# A minibinder for a DUF6673 domain-containing protein

The target was a DUF6673 domain-containing protein from Eubacteriales.

Target sequence: MSLFKFGNLEAEIDFTDVLFLENLEDAKQAMKEEAARVPKTGKTADIIRAQCQCYFNFFDRVIGEGAHEEMFQGKISLNACLDAADELLKFENDEATKLNGRYSEYTIQQHGNRQQRRNYNKQHGKKQNKGNVTYYRNGNR

Starting binder: SLSFRERIREFLSRQRERIKEIAKGYMYTIMYAENSAVIILRGVVVRVAVDDDGRIFIRIEPARGADDDFIREMIEKAREIAEIAAEFVEEERS

Backbone model:
């Protein structure tokens, strides 16, 4: 698990957990539906409060009951909500990058050969398929 | 001089495999605040917090909006996690 931080909140989240990812998708869908019901006209403060409530519900669904209170400390600000959403997106991207690095260590990779495709001349044509790709399992010899 | 948050986070990190086994098959989240940590299971919450006198307490609470039948299913898992949290209270007192 990695630690997501915003405001007074620190939460352990595993972005590679299928149960979490399914919950995240459900929360995104719920927020989309709630946002569609926010009034388009009326007092600006009322519209912003309704928009913020969509984000409060979203974070409570993703992280857990009480999360938005720790994140926002009673402040009702659309900019703060957007900042928190940006931070969650950055966290998600950082975790995906870490996962790619770990996953690629377990798969066979083209090692140093670079460009070698040495022999493509044979018509290969085409698709130039020849990859000079050498795959190794990470094992001892 | 570790804060309450740092001390309970370190404790719970040592208990991670025990908590995962209790929660097996269900998502859980651990949320940390300055004077509390909350282990959130589906339908129930285990809260470890510091009161105004500086004493650490453990409380099991239903999650907001949780279905009663689902709470009943999860309450035994929450009790097992609360027993783990009680070990933190003992470490803090010794």
């Amino acid at each position: 698990m990695s630690l997501f931080k915003f405001g007074n909140l620190e939460a352990e989240i595993d972005f590679t957990d299928v149960l979490f990812l399914e919950n995240l998708e459900d929360a995104k869908q719920a927020m989309k539906e709630e946002a569609a019901r926010v009034p388009k006209t009326g007092k600006t403060a009322d519209i912003i409060r309704a928009q913020c409530q969509c984000y409060f519900n979203f974070f409570d669904r993703v992280i857990g009951e009480g999360a938005h209170e720790e994140m926002f400390q009673g402040k009702i600000s659309l900019n703060a909500c957007l900042d928190a959403a940006d931070e969650l997106l950055k966290f998600e991207n950082d975790e995906a990058t870490k996962l790619n690095g770990r996953y690629s260590e377990y798969t066979i990779q083209q090692h140093g050969n670079r460009q070698q495709r040495r022999n493509y001349n044979k018509q290969h044509g085409k698709k130039q398929n020849k990859g000079n790709v050498t795959y190794y399992r990470n094992g001892n010899r | 001089s570790l804060s309450f948050r740092e001390r309970i986070r370190e404790f719970l990190s040592r208990q991670r495999e025990r908590i995962k086994e209790i929660a097996k098959g269900y998502m859980y989240t651990i949320m940390y605040a300055e004077n509390s940590a909350v282990i959130i299971l589906r339908g129930v919450v285990v809260r470890v917090a510091v009161d105004d006198d500086g004493r650490i307490f453990i409380r099991i609470e239903p999650a907001r909006g949780a279905d009663d039948d689902f709470i009943r299913e999860m309450i035994e898992k929450a009790r097992e996690i609360a027993e783990i949290a009680a070990e933190f209270v003992e470490e803090e007192r010794s």

Every structure here, and every gain, loss or tie, was computed rather than measured.

## The first two strands and their neighbours

Against the starting design, M27P+I40N+G65F won by a wide margin on predicted affinity and became the running best. On the binder's second strand, Asn40 kept isoleucine's contact with target Gly64 and added a hydrogen bond to the Ile63 backbone. Phe65, replacing a loop glycine, reached target Asn57 and Arg61, while Pro27 kept only Leu19 of methionine's partners. The binder also repositioned, so no single swap could claim the gain.

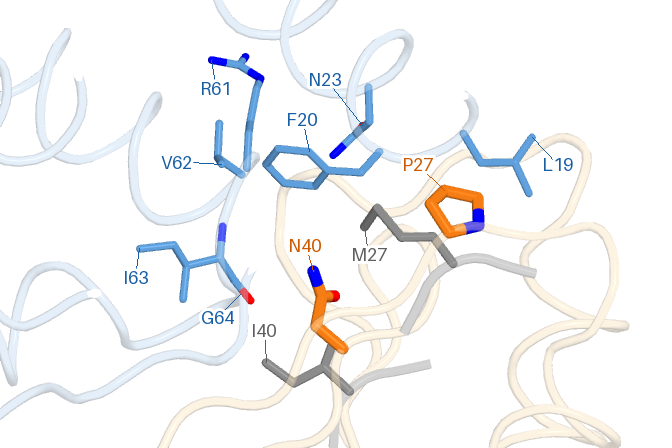
I40N and M27P near target Leu19, Phe20, Ile63 and Gly64, with old side chains gray, new ones orange and target residues blue. The close-ups each come from a single predicted structure, whose polar contacts are dashed; only those that persist from model to model count as bonds in the text.

R5Q+P27A+E34D left the modelled complex about as stable as before, and we kept the running best. On the binder's first helix, Gln5 gave up arginine's salt bridge to target Glu10 and hydrogen bonding to Asn8. Ala27 touched Phe20 as well as Leu19, and Asp34, like glutamate, only grazed Asn8. Small gains and losses may have cancelled as the binder resettled.

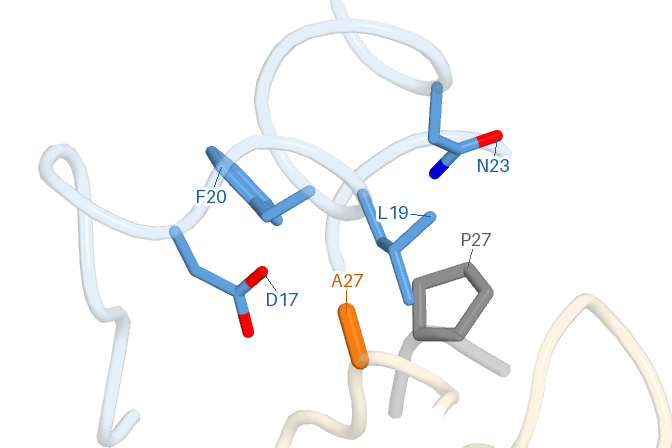
P27A beside target Leu19, Phe20 and Asn23.

For R5F+M31L+E34D, the predicted verdict was a badly impaired binder. No reliable placement emerged, so we have only the old contacts to go on. Besides Arg5, this candidate replaced the first strand's Met31, which had nestled among target Leu9, Ala11, Ile63, Gly66 and Ala67. Branched leucine might fit there less easily than flexible methionine.

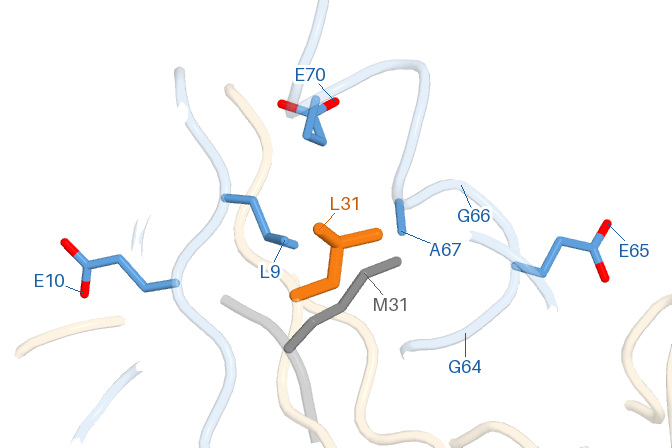
M31L among target Leu9, Gly66 and Ala67.

R5F+T29V+Y32F was computed to be worse than the running best. Phe5 touched target Glu10 but could not form a salt bridge. On the binder's first strand, Val29 lost threonine's hydrogen bond to the Ile63 backbone, and Phe32 lost tyrosine's to Glu12, although its backbone still paired with Glu10. Each swap removed a polar group, which plausibly added up.

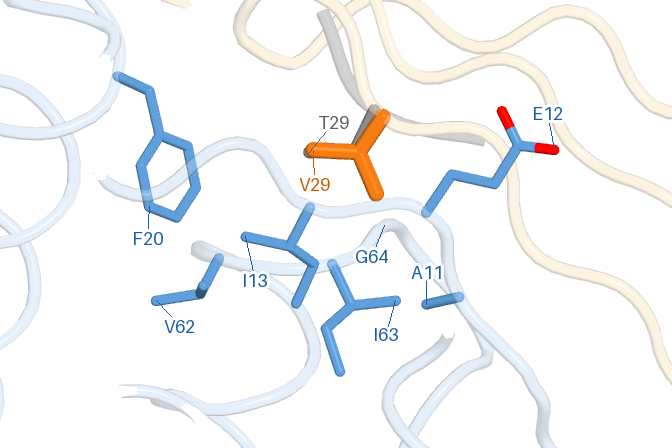
T29V next to target Phe20 and Ile63.

Against the running best, Y26L+N40L+A63K lost heavily on predicted affinity. Its position on the target was uncertain. Binder loop residues Tyr26 and Ala63 had only brushed the target, whereas Asn40 had bonded to the backbone of target Ile63. Leucine cannot make that bond, though the starting design had docked without it, so this was probably a partial explanation.

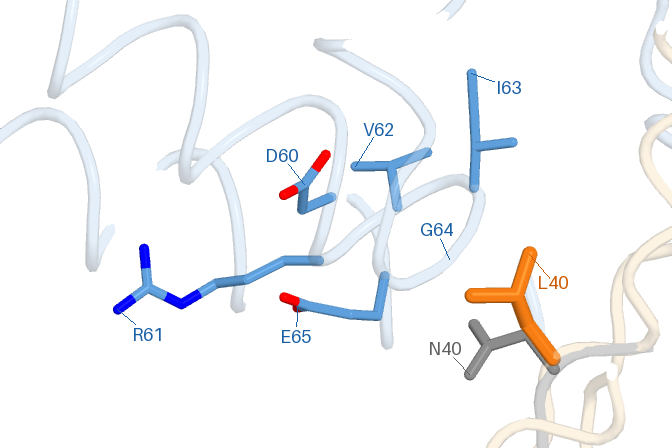
N40L, laid onto the earlier design's pose, near target Ile63 and Gly64.

The outcome of P27N+Y32H+F65W was essentially no change in predicted stability, and the running best stayed. The binder's His32 retained backbone pairing with target Glu10 but lost Glu12. Meanwhile, Asn27 gained a hydrogen bond to the Phe20 backbone, and Trp65 lay against Asp60 and Arg61. These new contacts may have offset the loss.

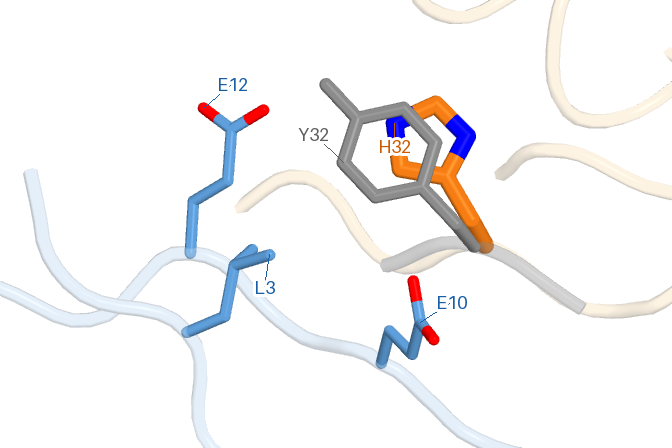
Y32H with target Leu3, Glu10 and Glu12.

## The loops and the first helix

E34S+N40F+R64Y gave a severely impaired binder in the predictions. It could not be placed with confidence. Binder Glu34 had contributed little contact, but the loop's Arg64 had formed salt bridges with target Asp60 and Glu65. Tyrosine lacks the charge for that job, and Phe40 put a bulky ring where asparagine had met the target backbone.

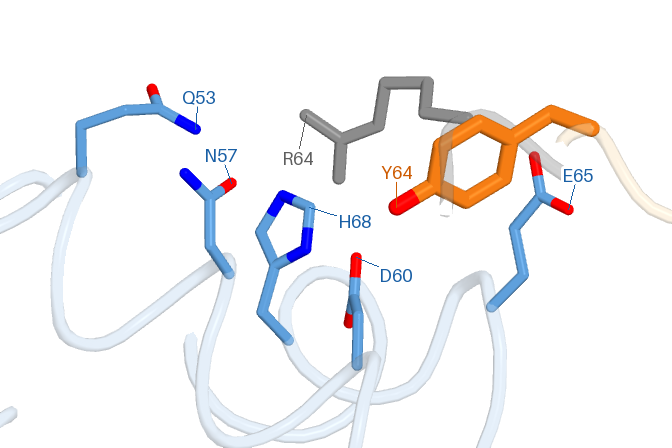
R64Y near target Asn57, Asp60 and Glu65.

Compared with the running best, R5P+R16H+F65Y came out worse in the calculations. The binder's Pro5 and His16 no longer engaged the target, and proline may also have disturbed the helix. The binder shifted, with Arg9 moving from target Glu10 to Glu12. Tyr65 gained hydrogen bonds to the Asp60 and Glu65 backbones, apparently too little to compensate.

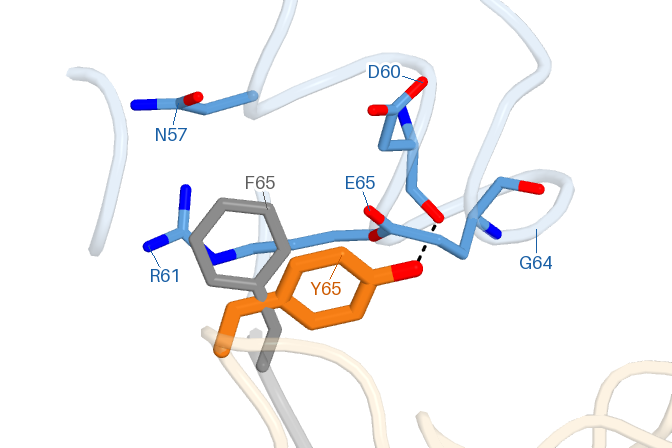
F65Y near target Asp60, Arg61 and Glu65.

R16S+L41I+A63G beat the running best decisively on predicted affinity and took its place. The contacts did not really explain this. Binder Ser16 gave up a salt bridge to target Glu12, position 41 stayed off the target, and Gly63 merely skimmed Glu65. The backbone of binder Arg64 did regain a hydrogen bond to Glu65, so perhaps the neighbouring glycine let that loop settle.

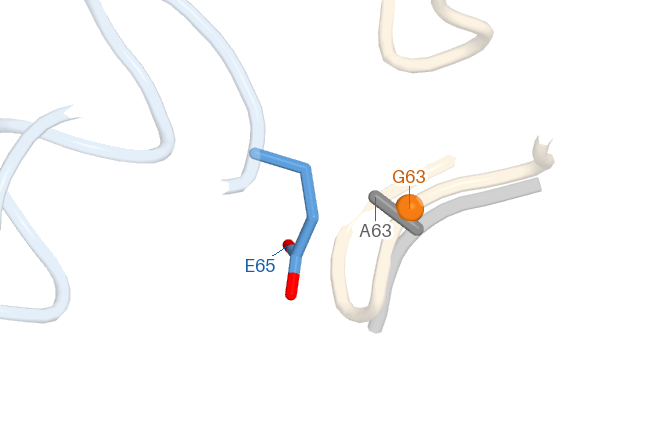
A63G beside target Glu65.

T29F+Y32N+S36K strongly destabilized the modelled complex. No dependable arrangement was found. Binder Thr29 had sat lightly against target Phe20, Val62 and Ile63, where phenylalanine might be too large. Asn32 removed the ring that had covered Glu10 and Glu12, and Lys36 replaced a serine at the fringe of Glu70. Their separate effects remained unknown.

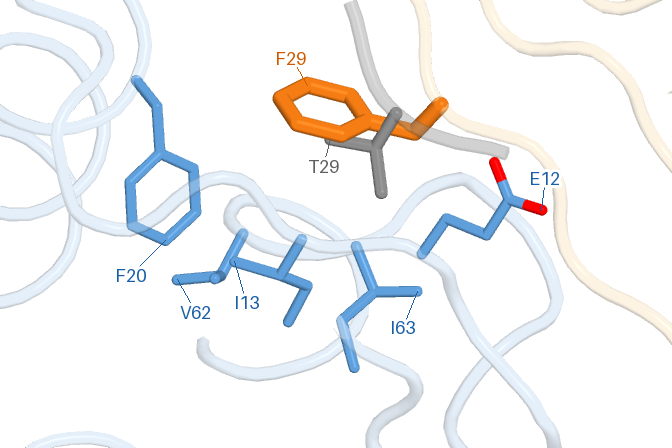
T29F among target Phe20, Val62 and Ile63.

The predicted verdict on Y32K+N40W+F65N was a much poorer binder. Its docking, too, was unresolved. The binder lost the aromatic rings that had rested on target Glu10 and Glu12 and on Asn57, Asp60 and Arg61. Tryptophan at position 40 may also have crowded the close approach to target Ile63 and Gly64.

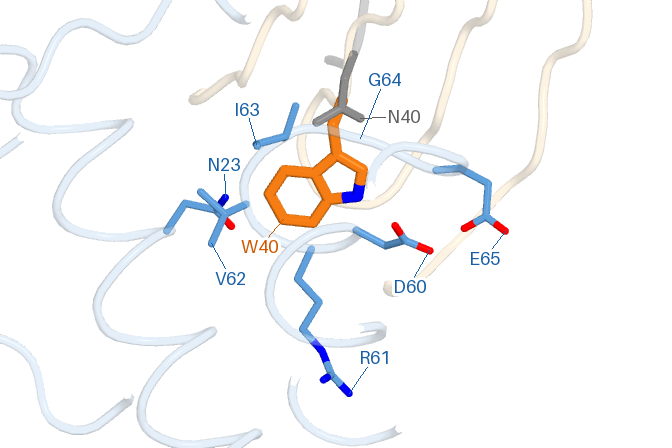
N40W, laid onto the earlier design's pose, by target Ile63 and Gly64.

G63A+R64K+F65G was computed to be far worse than the running best. With this loop rewritten, the binder had no convincing placement. Arg64 had linked target Asn57, Asp60 and Glu65, and lysine keeps the charge but lacks arginine's broad hydrogen-bonding head. Gly65 also removed the ring next door, so we could not blame lysine alone.

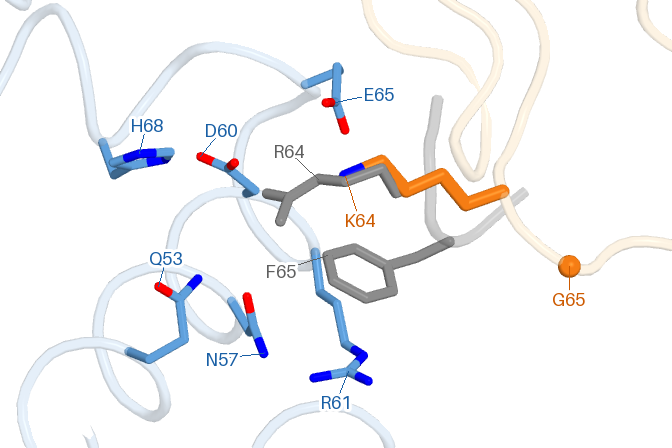
R64K and F65G, laid onto the earlier design's pose, near target Asn57, Asp60, Arg61 and Glu65.

## The turn between the strands and the surrounding contacts

Against the running best, A33L+S36A+N40Y fell far behind on predicted affinity. It yielded no trustworthy model. Binder Ala33 had rested against target Glu70, with Ser36 just brushing it, and leucine may have needed more room. Tyr40 was another large replacement for asparagine in a failing candidate, suggesting limited space beside target Ile63 and Gly64.

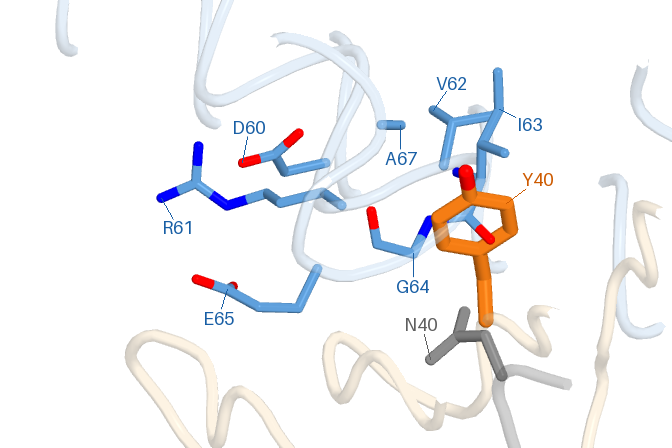
N40Y, laid onto the earlier design's pose, near target Ile63 and Gly64.

I30Q+A33Y+E34A markedly destabilized the predicted complex. Binder Gln30 kept the backbone pairing with target Glu12 and added a hydrogen bond, Tyr33 reached Leu9, and Ala34 let go of Asn8. But the binder moved: Met31 lost target Ala11 and Gly66, and Asn40 lost its packing against Ile63. The new contacts seemed to come at the expense of the central fit.

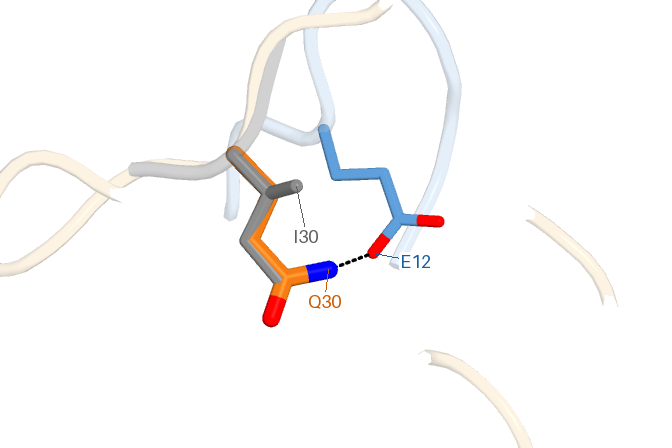
I30Q beside target Glu12, with the old binder laid onto the new pose.

For R9E+A33F+F65R, the computed verdict was a greatly impaired binder. Where it sat was unclear, but electrostatics offered a possible reason. Binder Glu9 put a negative charge where arginine had paired with target Glu10, and Arg65 put a positive one near target Arg61. Phe33 added bulk beside Glu70 as well.

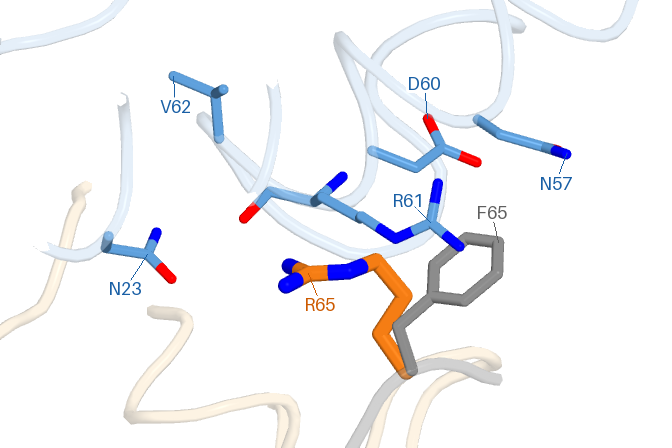
F65R, laid onto the earlier design's pose, near target Asn57, Asp60 and Arg61.

E34P+S36R+R42K was computed to be better than the running best and was carried forward. Where serine had hardly reached target Glu70, the binder's Arg36 formed salt bridges with Glu69 and Glu70 and a hydrogen bond to the Gly66 backbone. Pro34 settled against Asn8, while position 42 stayed clear of the target. Matching that acidic helix with arginine was the likeliest contribution, though it was not isolated.

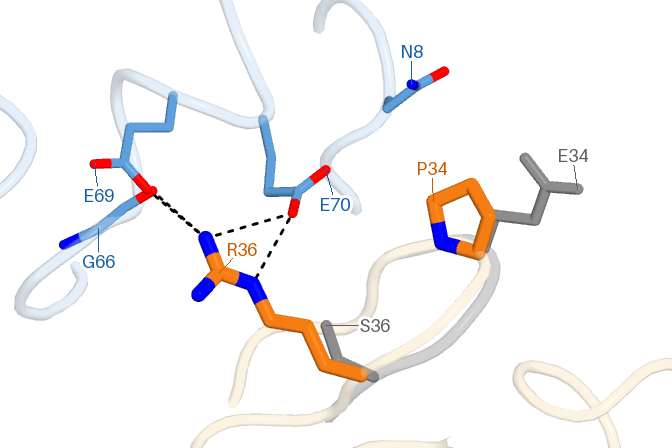
S36R and E34P with target Asn8, Gly66, Glu69 and Glu70.

Against the running best, P27M+P34D+F65G lost badly on predicted affinity. Binder Met27 regained target Phe20, but Asp34 only grazed Asn8, and Gly65 abandoned Asn57 and Arg61. Despite some gains elsewhere, Arg36 lost Gly66 and Glu69, and Asn40 lost its hydrogen bond to Ile63. The prolines and the ring may have helped hold these other contacts in position.

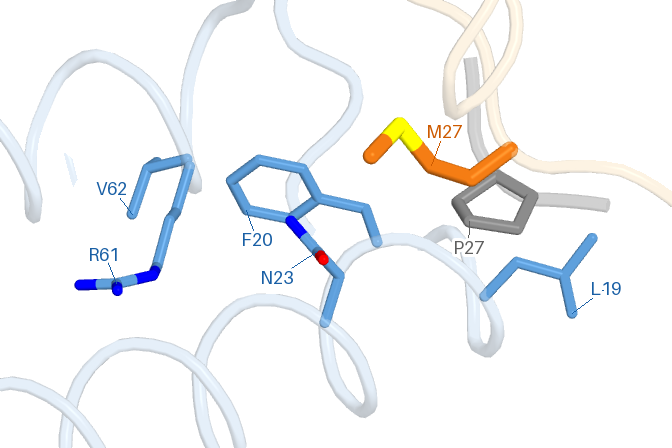
P27M beside target Leu19, Phe20 and Asn23.

The outcome of G25F+R36N+G63R was a sharp drop in modelled stability. No binding mode could be trusted. Binder Asn36, shorter and neutral, could not reproduce arginine's salt bridges to target Glu69 and Glu70. Large side chains also replaced the loop glycines near target Leu19 and Glu65, possibly causing crowding or backbone strain.

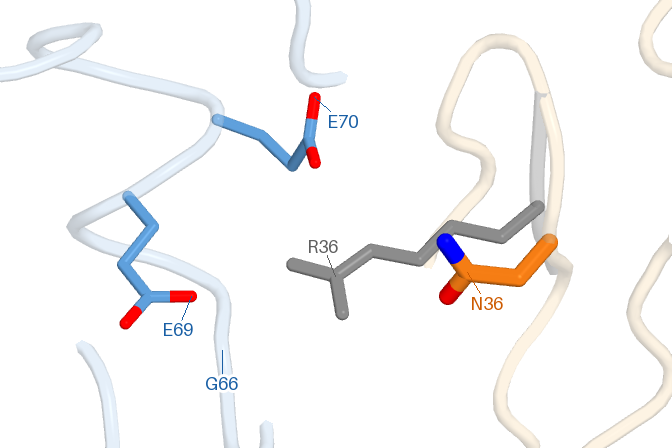
R36N near target Gly66, Glu69 and Glu70.

R9S+P27A+F65Y was judged a weaker binder in the predictions. Binder Ser9 lost both the contact with target Leu3 and the salt bridge to Glu10. Ala27 exchanged Asn23 for Phe20, while Tyr65 hydrogen-bonded to Asn57 and added contact with Asp60. Losing Arg9 was a plausible cost, although both candidates carrying Tyr65 had fallen short.

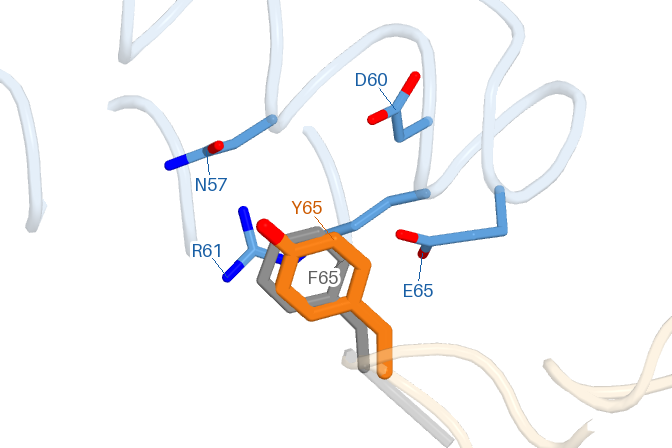
F65Y with target Asn57, Asp60 and Arg61.

## The whole interface

The overall best combined M27P+I40N+G65F, R16S+L41I+A63G and E34P+S36R+R42K. It had a confidently modelled interface and was predicted to bind far better than the starting design.

Final binder: SLSFRERIREFLSRQSERIKEIAKGYPYTIMYAPNRAVINIKGVVVRVAVDDDGRIFIRIEPGRFADDDFIREMIEKAREIAEIAAEFVEEERS

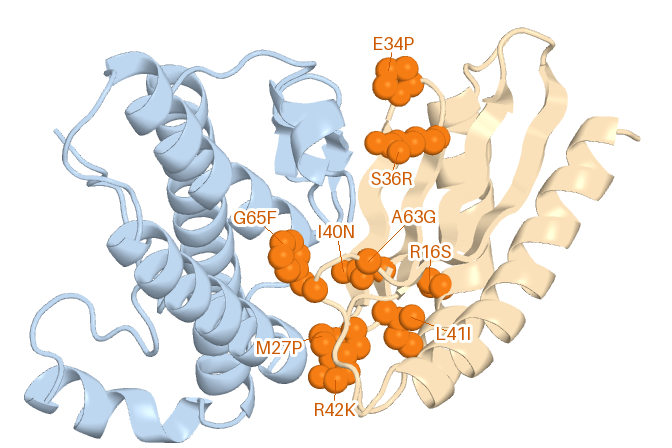
The final complex, with the target pale blue, the binder pale orange and side chains that differ from the start as orange spheres.

So what did this target want? The predictions favored a binder strand paired with the target's own, with the Ile30 and Tyr32 backbones bonded to target Glu12 and Glu10. Along it, they favored flexible, hydrophobic Met31 among target Leu9, Ala11, Ile63 and Ala67, flanked by compact Thr29 and Ala33. On the next strand, small, polar Asn40 suited the target backbone at Ile63.

Around that centre, they favored arginines facing acidic patches: binder Arg9 at target Glu10, Arg36 at Glu69 and Glu70, and Arg64 at Asp60 and Glu65. Arg5 also touched Asn8 and Glu10, but glutamine there appeared in a tie, and Arg16 proved dispensable. The favored loops carried Pro27, Pro34 and Gly63, with a ring at binder position 65 against target Arg61, either phenylalanine or possibly tryptophan.

The predictions argued against bulk at binder positions 29, 33, 40 and 63, against losing the arginines at 9, 36 and 64, and against removing the ring at 65. Since swaps always came in groups, these preferences remain inferences about combinations.